The target is a Type III secretion protein from Listeriaceae, or perhaps one domain of it, and the binder is a nanobody. The site poses a chemical problem: it is made of helices rich in charged and polar side chains, with only a few greasy ones among them. A binder has to satisfy the charges and still find something oily to rest on.

Target sequence: MDQKMEALHQQLQKMRREKEVQEDALYVIRQKQVRLESVESELFHMEREKSNLVAQAHEVWQGNHGRSVAHEAEDIAHQNWRQLRRTVEDSREALQQEQKRLQNNVYQLEEEQKRIHKELLL

Starting nanobody: QVQLQESGGGLVQAGGSLRLSCAASGSDISKGNVTWYRQAPGKQREWVATMLSKGVTLYASSVEGRFTLSRDNAKNTVYLQMNSLKPEDTAVYYCNLRQNGVDYWGQGTQVTVSS

Backbone model:
């Protein structure tokens, strides 16, 4: 029956186009993950440099006034650093969750395509 | 044992709306793909719409823009909102759940659209 074959071909075509949409979205997510990994690497380097600078400030500012100023600067930097790390971690988790969702969509579309192809063979 | 129950069919005038329900028991409806089919007298079964397990929706060209799928996980139910109904939408509507390579079917619900 040509009507059944037409319907199956339409269904398959729509699923193929949707799979391409999902795969394009996966590519975008992977590019964002790569950029975030670069940001994480830069944060690691900045954290190491911050530790060196704090150590140098402690050496230069010997005395009660210098130690008080260094402690305040260290506290402020530590708080800002914690917040930045949390923001980056939240972003990484969100990208990972979206990646898993898109991968599942691709898998389910592939499974439906397999079902339709079997029906086309009669 | 997995069971599907369609409901919400009936008689409606052209241009009207109906909402079909496909309620599952014995399985989590969100763990598989849900497909609506319809069959008019003397015609082959026709694909209407599919919802993937993660909520992506696909529609046949004849219903796109008029029919909308949705899901309520708490009620374990998928809905087909049918707007701007036409006499050619008259059919028995069947819900299919495909899960782990197995197809489960409901009994169907009649939709009749009068001019």
């Amino acid at each position: 029956m040509d009507q059944k074959m037409e319907a199956l071909h339409q269904q398959l075509q729509k699923m193929r186009r949707e799979k391409e949409v999902q795969e394009d979205a996966l590519y975008v997510i992977r590019q964002k993950q790569v950029r975030l990994e670069s940001v994480e690497s830069e944060l690691f380097h900045m954290e190491r440099e911050k530790s060196n600078l704090v150590a140098q400030a402690h050496e230069v500012w010997q005395g009660n006034h210098g130690r008080s100023v260094a402690h305040e600067a260290e506290d402020i930097a530590h708080q800002n650093w914690r917040q930045l790390r949390r923001t980056v971690e939240d972003s990484r988790e969100a990208l990972q969750q979206e990646q898993k969702r898109l991968q599942n969509n691709v898998y389910q579309l592939e499974e439906e395509q397999k079902r339709i192809h079997k029906e086309l063979l009669l | 044992q997995v069971q599907l129950q369609e409901s919400g069919g009936g008689l409606v005038q052209a241009g009207g709306s109906l909402r079909l329900s496909c309620a599952a028991s014995g399985s989590d409806i969100s763990k598989g793909n849900v497909t609506w089919y319809r069959q008019a007298p003397g015609k082959q079964r026709e694909w209407v719409a599919t919802m993937l397990s993660k909520g992506v929706t696909l529609y046949a060209s004849s219903v796109e823009g008029r029919f909308t799928l949705s899901r309520d996980n708490a009620k374990n139910t998928v809905y087909l909102q049918m707007n701007s109904l036409k006499p050619e939408d008259t059919a028995v509507y069947y819900c299919n759940l495909r899960q782990n390579g197995v197809d489960y079917w409901g009994q169907g619900t009649q939709v009749t659209v009068s001019s």

Residues are numbered sequentially along each chain. On the target, the greasy spots include Met15, Leu109 and Ile116, set among Lys14, Glu18, Gln108, Glu112 and Arg115. In the starting model, the binder's Asn33 hydrogen-bonds to Gln108 and Glu112, its Leu52 and Leu58 cover Leu109 and Met15, and its Asp103 forms a salt bridge with Arg115. Less comfortably, its Arg98 sits close to Arg115, positive beside positive.

All structures and rankings here are computed from models of the interface; nothing has been measured in the laboratory. Each design alters the parent sequence, meaning the best one so far, and replaces it only if it is predicted to bind better.

## Design 1: T35Y + L52F + R98H

Problem. The substitutions fall in CDR1, CDR2 and CDR3 of the starting nanobody. True or false: together they strengthen predicted binding to the target.

Solution. False; predicted binding is essentially unchanged, and the parent sequence stays. Thr35 only grazes Arg115, whereas Tyr35 hydrogen-bonds to Glu112 and Arg115 and packs against Glu112. Phe52 keeps Leu52's contacts with Gln108 and Leu109 and adds Glu112. His98 still rests on Arg115, without arginine's full positive charge. The pose shifts, and Ser53 gains a hydrogen bond to Gln108. The contacts do not explain why these gains bring no net benefit.

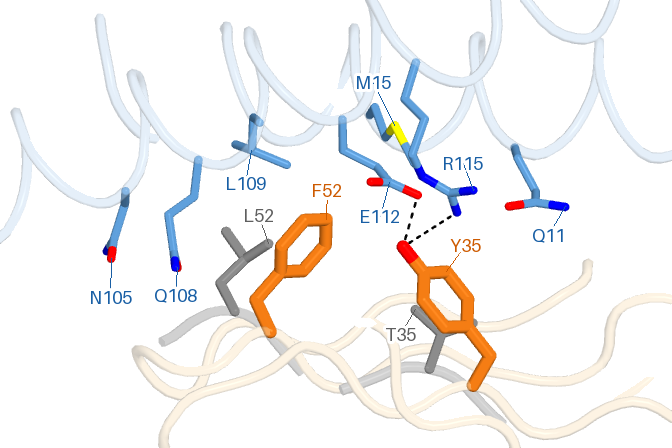
T35Y and L52F in close-up, with the old side chains gray, the new ones orange and target residues including Gln108, Leu109, Glu112 and Arg115 blue. In every panel, a dashed line is a polar contact in that particular model; the text goes by what most predictions agree on, which may be fewer bonds.

## Design 2: T35P + S53Y + N96G

Problem. These substitutions touch all three CDRs. How should the variant be ranked against the parent sequence in predicted binding?

Solution. Far below it, so the parent sequence stays. In the parent, Ser53 hydrogen-bonds to Asn104, while Thr35 and Asn96 just reach Arg115. The model finds no reliable placement for the variant, so its new contacts cannot be read. Proline stiffens a backbone and glycine loosens it, so the loops may no longer hold their shape, though the share of each substitution is unknown.

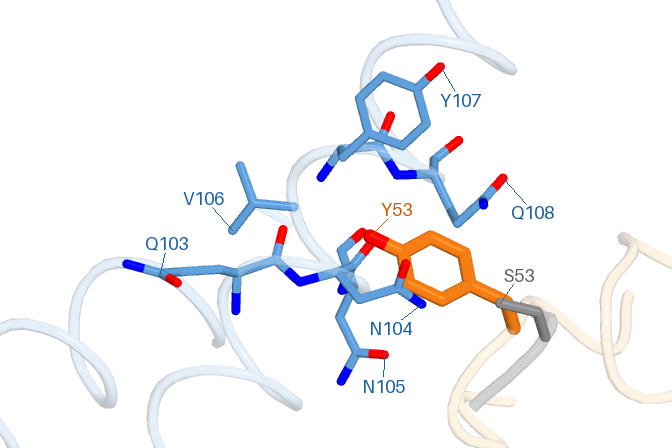
S53Y laid onto the parent pose, near target residues Asn104, Asn105 and Gln108.

## Design 3: K54A + L58R + Y59I

Problem. All three positions belong to CDR2. Do these substitutions undermine what the parent sequence is predicted to do well?

Solution. Yes, they undermine it badly in the prediction, and none is kept. Lys54 packs against Arg101 and Asn104, Leu58 covers Met15 and Glu18, and the backbone of Tyr59 hydrogen-bonds to Lys14. The variant has no dependable modelled pose. A likely contributor is Arg58, which puts a charge where a greasy side chain had met Met15.

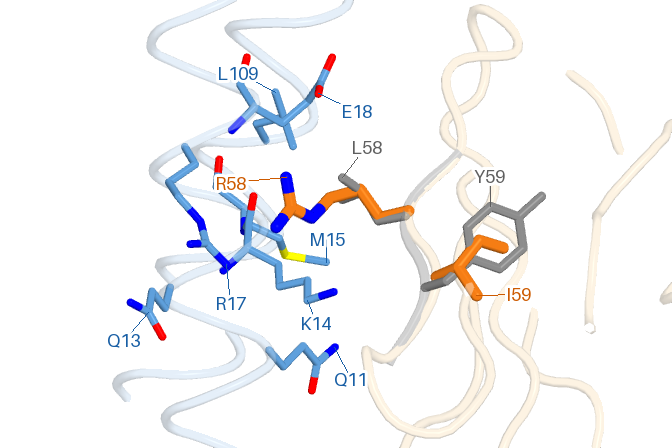
L58R and Y59I laid onto the parent pose, near target residues Lys14, Met15 and Glu18.

## Design 4: N33Q + L52V + L58V

Problem. One CDR1 residue and two CDR2 leucines change. Which better describes the variant: a predicted stronger binder than the parent sequence, or a weaker one?

Solution. A much weaker one, by prediction; the parent sequence stays. Here the model does settle, but in a shifted pose. Asn33 had bonded to Gln108 and Glu112; Gln33 instead hydrogen-bonds to Glu119 and to the backbone of Arg115. Val52 moves from Gln108 and Leu109 to Arg115 and Ile116, and Val58 leaves Met15 and Glu18 for Ala7 and Leu8. Valine is smaller than leucine, so the greasy contacts may be poorer.

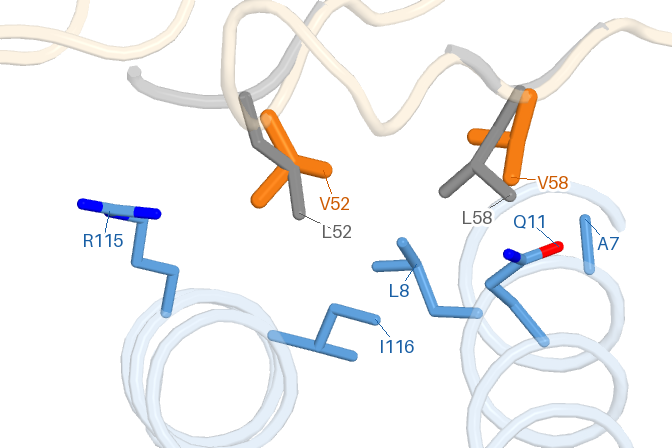
L52V and L58V, with the old binder laid onto the new pose, near target residues Ala7, Leu8, Arg115 and Ile116.

## Design 5: N33S + Y59R

Problem. The changes are in CDR1 and CDR2. True or false: they strengthen predicted binding.

Solution. False; predicted binding gets much weaker, and the parent sequence is retained. Ser33 trades the contacts with Gln108 and Glu112 for a hydrogen bond to Glu119. Arg59 finds no lasting partner, whereas the backbone of Tyr59 had bonded to Lys14. In the shifted pose the binder's Lys54 lies against Arg115, and repulsion between these positive charges may be part of the cost.

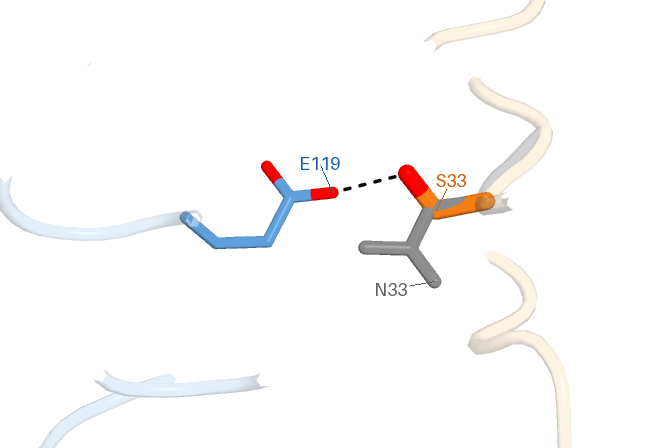
N33S, with the old binder laid onto the new pose, near target residue Glu119.

## Design 6: L52Y + K54I + V56K

Problem. Three CDR2 residues change together. Where does the variant rank against the parent sequence in predicted binding?

Solution. Far below, and nothing is carried forward. Leu52 had packed on Gln108 and Leu109, Lys54 on Arg101 and Asn104, and Val56 on Glu18. The model cannot place the variant with confidence. Lys56 brings a positive charge towards the negative Glu18, which might have been expected to help, so simple charge matching does not account for the result.

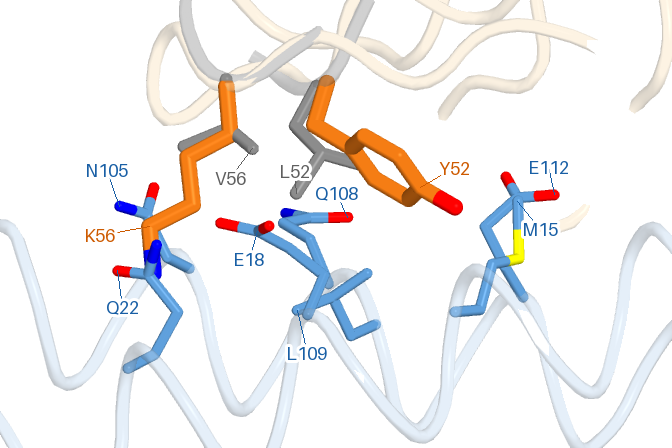
L52Y and V56K laid onto the parent pose, near target residues Glu18, Gln108 and Leu109.

## Design 7: K54R + L58D + R98Y

Problem. Two substitutions are in CDR2 and one is in CDR3. Do they undermine the parent sequence's predicted strengths?

Solution. Yes, severely according to the prediction, so the parent sequence stays. Lys54 had packed on Arg101 and Asn104, Leu58 on Met15 and Glu18, and Arg98 on Arg115 despite the like charge. No trustworthy pose emerges for the variant. Asp58 would bring a negative charge towards Glu18 and lose the greasy contact with Met15, a plausible part of the failure.

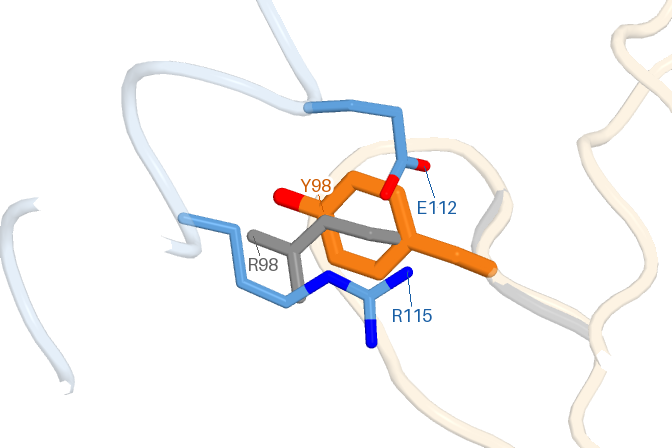
R98Y laid onto the parent pose, near target residues Glu112 and Arg115.

## Design 8: N33Q + T50I

Problem. One residue in CDR1 and one in CDR2 change. Is the variant better described as a predicted stronger binder than the parent sequence, or a weaker one?

Solution. A far weaker one in the prediction; both substitutions are dropped. Asn33 hydrogen-bonds to Gln108 and Glu112 and packs on both, while Thr50 rests on Met15. The variant's placement is too uncertain to interpret. Glutamine carries the same polar group as asparagine on a longer arm, so it may not fit the same space. Why a greasier residue near Met15 brings no rescue is unclear.

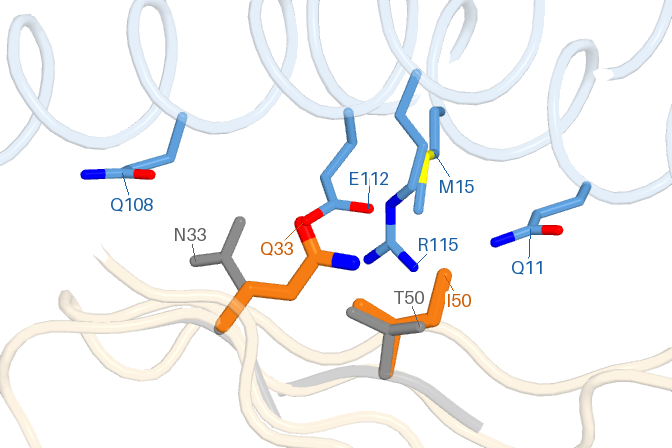
N33Q and T50I laid onto the parent pose, near target residues Met15, Gln108 and Glu112.

## Design 9: S53L + R98A

Problem. The pair joins a CDR2 change to a CDR3 change. True or false: it strengthens predicted binding.

Solution. False; predicted binding is far weaker, and the parent sequence remains. Ala98 removes the positive charge beside Arg115, but also the side chain that packs there. Leu53 cannot make the side-chain hydrogen bond that Ser53 offers Asn104, which may matter. With no confident model of the complex, the two effects cannot be separated.

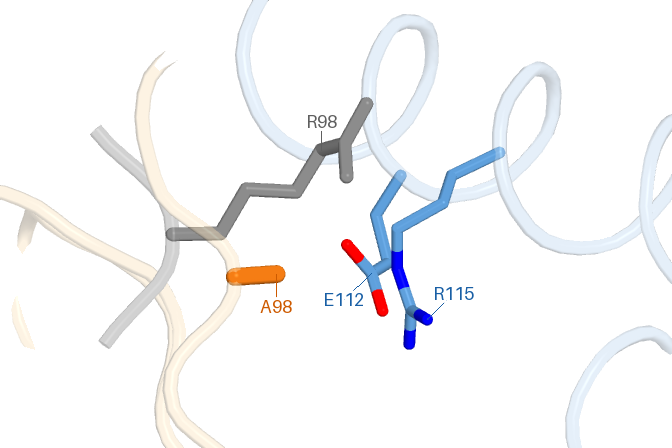
R98A in close-up, near target residues Glu112 and Arg115.

## Design 10: L58R + R98D

Problem. A CDR2 leucine becomes positive and a CDR3 arginine becomes negative. How does the variant rank against the parent sequence in predicted binding?

Solution. Far below it; neither substitution is kept. On paper, Asp98 suits Arg115 better than Arg98 does, because opposite charges attract. Yet the variant yields no convincing pose. Arg58 replaces the leucine that covers Met15 and Glu18, and the loss of greasy contact with Met15 may outweigh any gain.

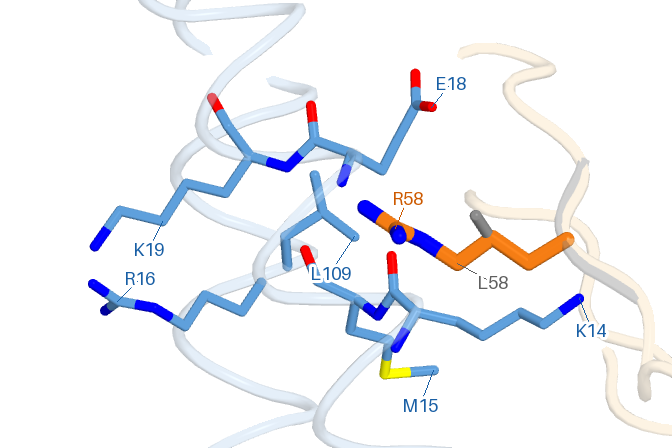
L58R laid onto the parent pose, near target residues Lys14, Met15 and Glu18.

## Design 11: N33T + V56Q + L58W

Problem. One CDR1 residue and two CDR2 residues change. Do they undermine what the parent sequence is predicted to do well?

Solution. Yes, heavily in the prediction, and the parent sequence stands. Asn33 serves Gln108 and Glu112, Val56 leans on Glu18, and Leu58 covers Met15 and Glu18. The variant's binding pose is left unresolved. Trp58 is greasy but much larger than leucine and may be too bulky here; the combination leaves this unproven.

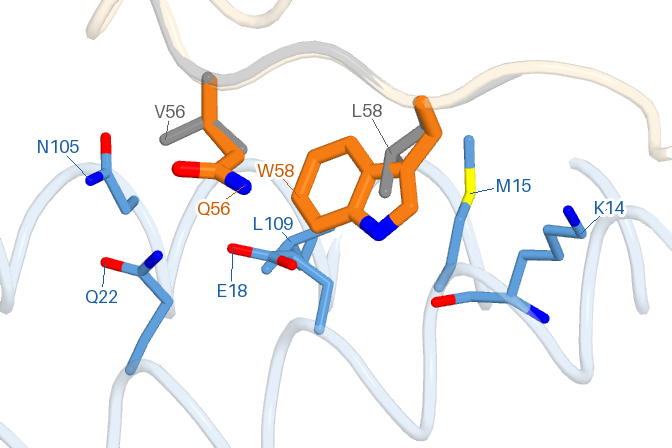
V56Q and L58W laid onto the parent pose, near target residues Met15, Glu18 and Leu109.

## Design 12: L52D + D103E

Problem. CDR2 gains a negative charge, and CDR3 keeps one on a longer side chain. Is this a predicted stronger binder than the parent sequence, or a weaker one?

Solution. A much weaker one, as modelled; the parent sequence stays. Leu52 packs on Gln108 and Leu109, and Asp103 holds a salt bridge with Arg115. Neither contact can be confirmed in the variant, whose pose is unreliable. A charged Asp52 is a poor partner for greasy Leu109, a probable contributor.

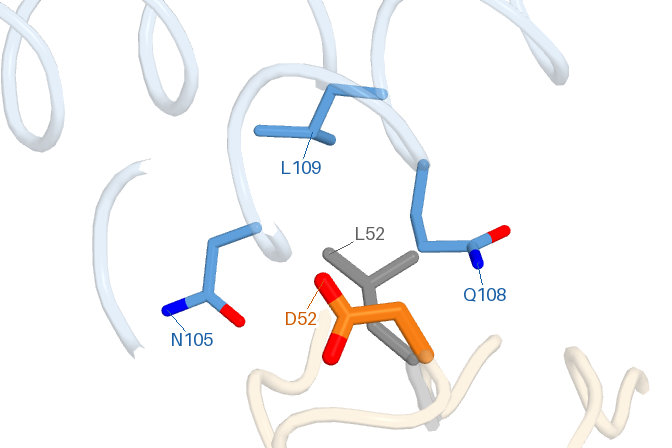
L52D laid onto the parent pose, near target residues Asn105, Gln108 and Leu109.

## Design 13: N33F + L58D

Problem. CDR1 exchanges a polar residue for an aromatic one, and CDR2 a greasy residue for an acid. True or false: predicted binding is strengthened.

Solution. False; it becomes far weaker in the prediction, and neither change is kept. Asn33 had bonded to Gln108 and Glu112, and Leu58 had covered Met15 and Glu18. The model offers no firm pose. Phenylalanine's side chain cannot form Asn33's hydrogen bonds, which may explain part of the loss.

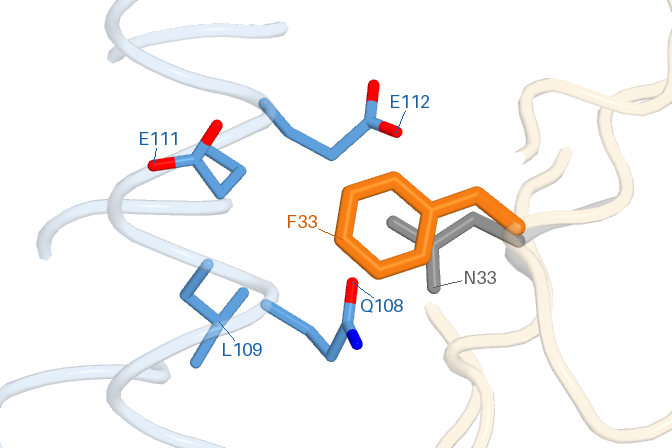
N33F laid onto the parent pose, near target residues Gln108, Leu109 and Glu112.

## Design 14: N33P + L58S

Problem. The same two positions, in CDR1 and CDR2, receive different residues. Where does the variant rank against the parent sequence in predicted binding?

Solution. Far below, so the parent sequence is unchanged. Again the contacts at stake are Asn33's with Gln108 and Glu112 and Leu58's with Met15 and Glu18, and again the complex cannot be modelled with confidence. Ser58 is small and polar, so it probably covers Met15 less well than leucine. The part played by Pro33 is not isolated.

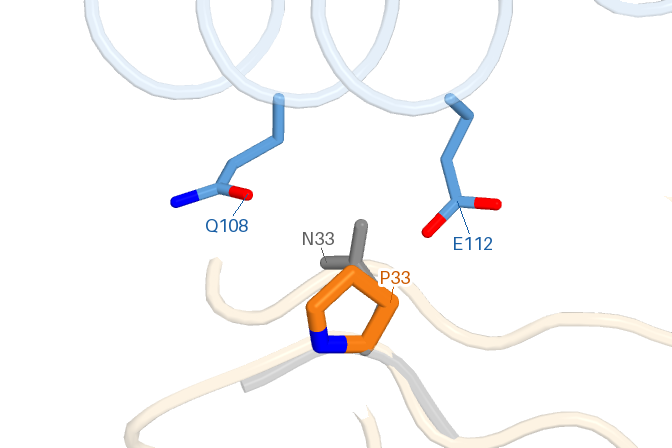
N33P laid onto the parent pose, near target residues Gln108 and Glu112.

## Design 15: L58W + Y59K + R98G

Problem. Two neighbors in CDR2 change along with one CDR3 residue. Do these substitutions undermine the parent sequence's predicted binding?

Solution. Yes, by a wide margin in the prediction, and all are set aside. Leu58 covers Met15 and Glu18, the backbone of Tyr59 hydrogen-bonds to Lys14, and Arg98 packs on Arg115. No credible pose is found. Gly98 relieves the like charge but has no side chain to lay against Arg115, which may be one cost among several.

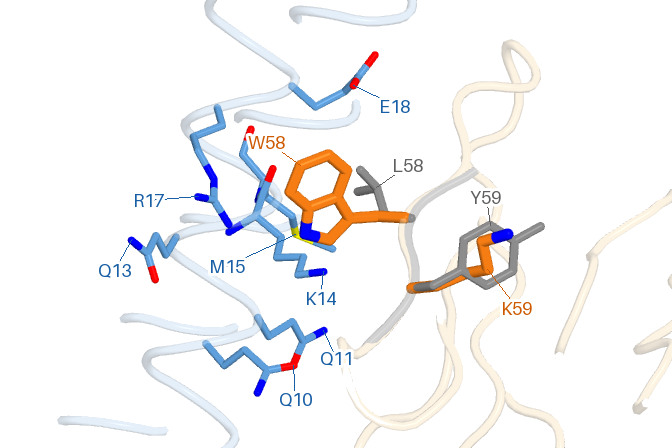
L58W and Y59K laid onto the parent pose, near target residues Lys14, Met15 and Glu18.

## Design 16: L52S + R98W

Problem. A CDR2 leucine becomes small and polar, and a CDR3 arginine becomes a large aromatic. Is the variant a predicted stronger binder than the parent sequence, or a weaker one?

Solution. A far weaker one by prediction; the parent sequence stays. Ser52 offers Leu109 much less greasy surface than Leu52, a likely weakness. Trp98 removes the like charge beside Arg115 and could in principle pack on it, but the variant's pose is too uncertain to show whether it does.

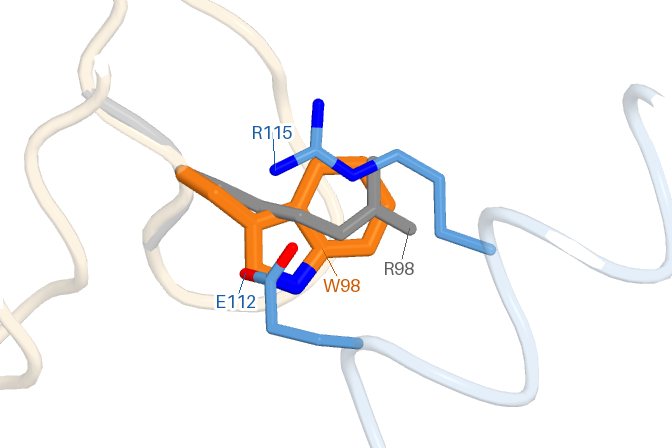
R98W laid onto the parent pose, near target residues Glu112 and Arg115.

## Design 17: N33T + K54F + R98H

Problem. One substitution falls in each CDR. True or false: together they strengthen predicted binding.

Solution. True; predicted binding improves, and this design becomes the parent sequence. Thr33 gives up Gln108 but keeps a hydrogen bond to Glu112 and packs on it. Phe54 leaves Arg101 and Asn104 to pack on Asn105, Gln108 and Leu109. His98 hydrogen-bonds to Glu112 and still packs on Arg115. The pose shifts, and Ser53 now hydrogen-bonds to Gln108. An aromatic ring suits greasy Leu109 better than a charged lysine, which may help, but the credit belongs to the set.

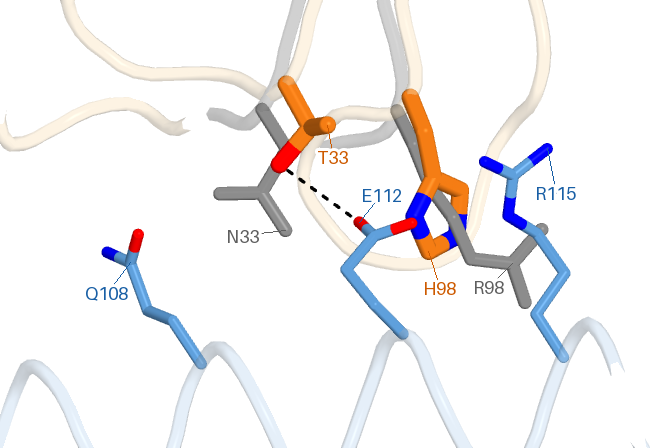
N33T and R98H in close-up, near target residues Gln108, Glu112 and Arg115.

## Design 18: T50V + H98W

Problem. The new parent sequence now changes in CDR2 and CDR3. How should the variant be ranked against it in predicted binding?

Solution. Below it, so Thr50 and His98 stay. Val50 behaves like Thr50, only grazing Gln11 and Met15. Trp98 packs on Glu111, Glu112 and Arg115 but lacks His98's hydrogen bond to Glu112. Elsewhere, Trp47 gains contact with Ala7, including a hydrogen bond to its backbone, while Glu46 loses its hydrogen bond to Gln3. The missing bond to Glu112 is a plausible reason for the decline.

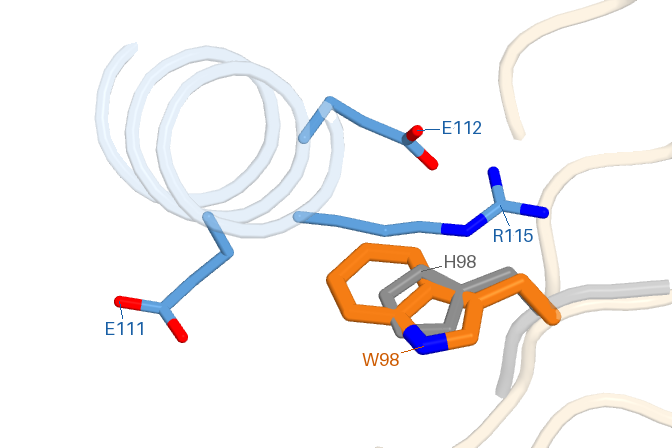
H98W in close-up, near target residues Glu111, Glu112 and Arg115.

## Design 19: T35Y + L58F

Problem. An aromatic residue enters CDR1 and another enters CDR2. Do they undermine what the parent sequence is predicted to do well?

Solution. No, they build on it: predicted binding improves, and both are carried forward. Thr35 only skims Gln11 and Arg115, whereas Tyr35 packs on Met15, Glu112, Arg115 and Ile116 and hydrogen-bonds to Glu112. Phe58 keeps Leu58's hold on Lys14 and Met15 and adds Glu18, which Phe54 now reaches too. Some outlying contacts disappear, among them Trp47's with Gln10. Tyrosine pairs a greasy ring with a polar group, which probably suits this mixed surface, though the two substitutions are not tested apart.

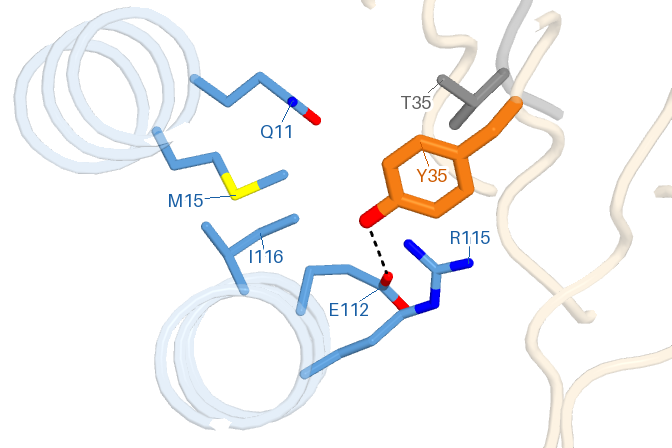
T35Y in close-up, near target residues Met15, Glu112, Arg115 and Ile116.

## The best design and what the target wants

This last design is the best overall, and it is predicted to bind far better than the starting nanobody. It carries N33T + T35Y + K54F + L58F + R98H.

Final sequence: QVQLQESGGGLVQAGGSLRLSCAASGSDISKGTVYWYRQAPGKQREWVATMLSFGVTFYASSVEGRFTLSRDNAKNTVYLQMNSLKPEDTAVYYCNLHQNGVDYWGQGTQVTVSS

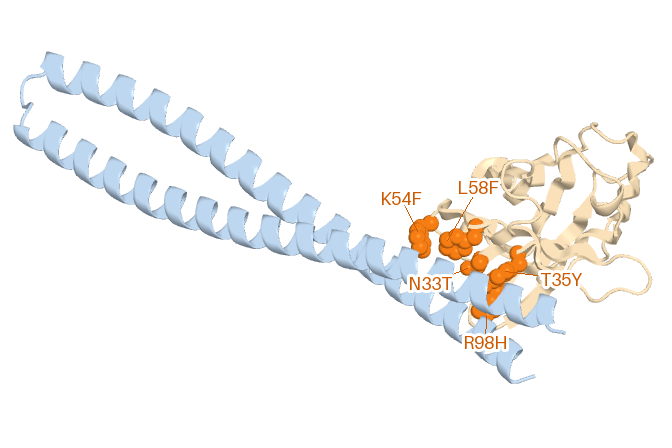
The whole final complex, with the target pale blue, the binder pale orange and the side chains that differ from the start shown as orange spheres.

The predictions favor a binder that lays aromatic and greasy side chains over the target's few oily spots while answering the charges around them. Since the substitutions always came in groups, each lesson about a single position is tentative.

In CDR2, positions 52, 54, 56 and 58 cover the stretch from Met15 and Glu18 to Leu109. Position 58 favors leucine or phenylalanine; designs with a charged, small or bulkier tryptophan side chain there all fare far worse. Position 52 appears to want leucine, with phenylalanine tolerated, and designs placing aspartate or serine there fail. Phenylalanine at 54 belongs to the best design, while alanine, isoleucine and arginine appear only in failures. Val56 is best left alone, as are Ser53 and Tyr59.

In CDR1 and CDR3, the needs centre on Glu112 and Arg115. Position 35 favors tyrosine, and proline is a risk. Position 33 wants a compact polar residue that can reach Glu112: asparagine or threonine serves, though threonine also appears in a failed set. Histidine suits position 98, where it meets both Glu112 and Arg115; merely removing the like charge of Arg98 is not enough in the designs that try it. Asp103 should keep its salt bridge with Arg115, supported by the framework's Tyr37, while Trp47 rests on Gln11 and Lys14.

What to avoid, then, is charge facing Met15 or Leu109, and proline in CDR1.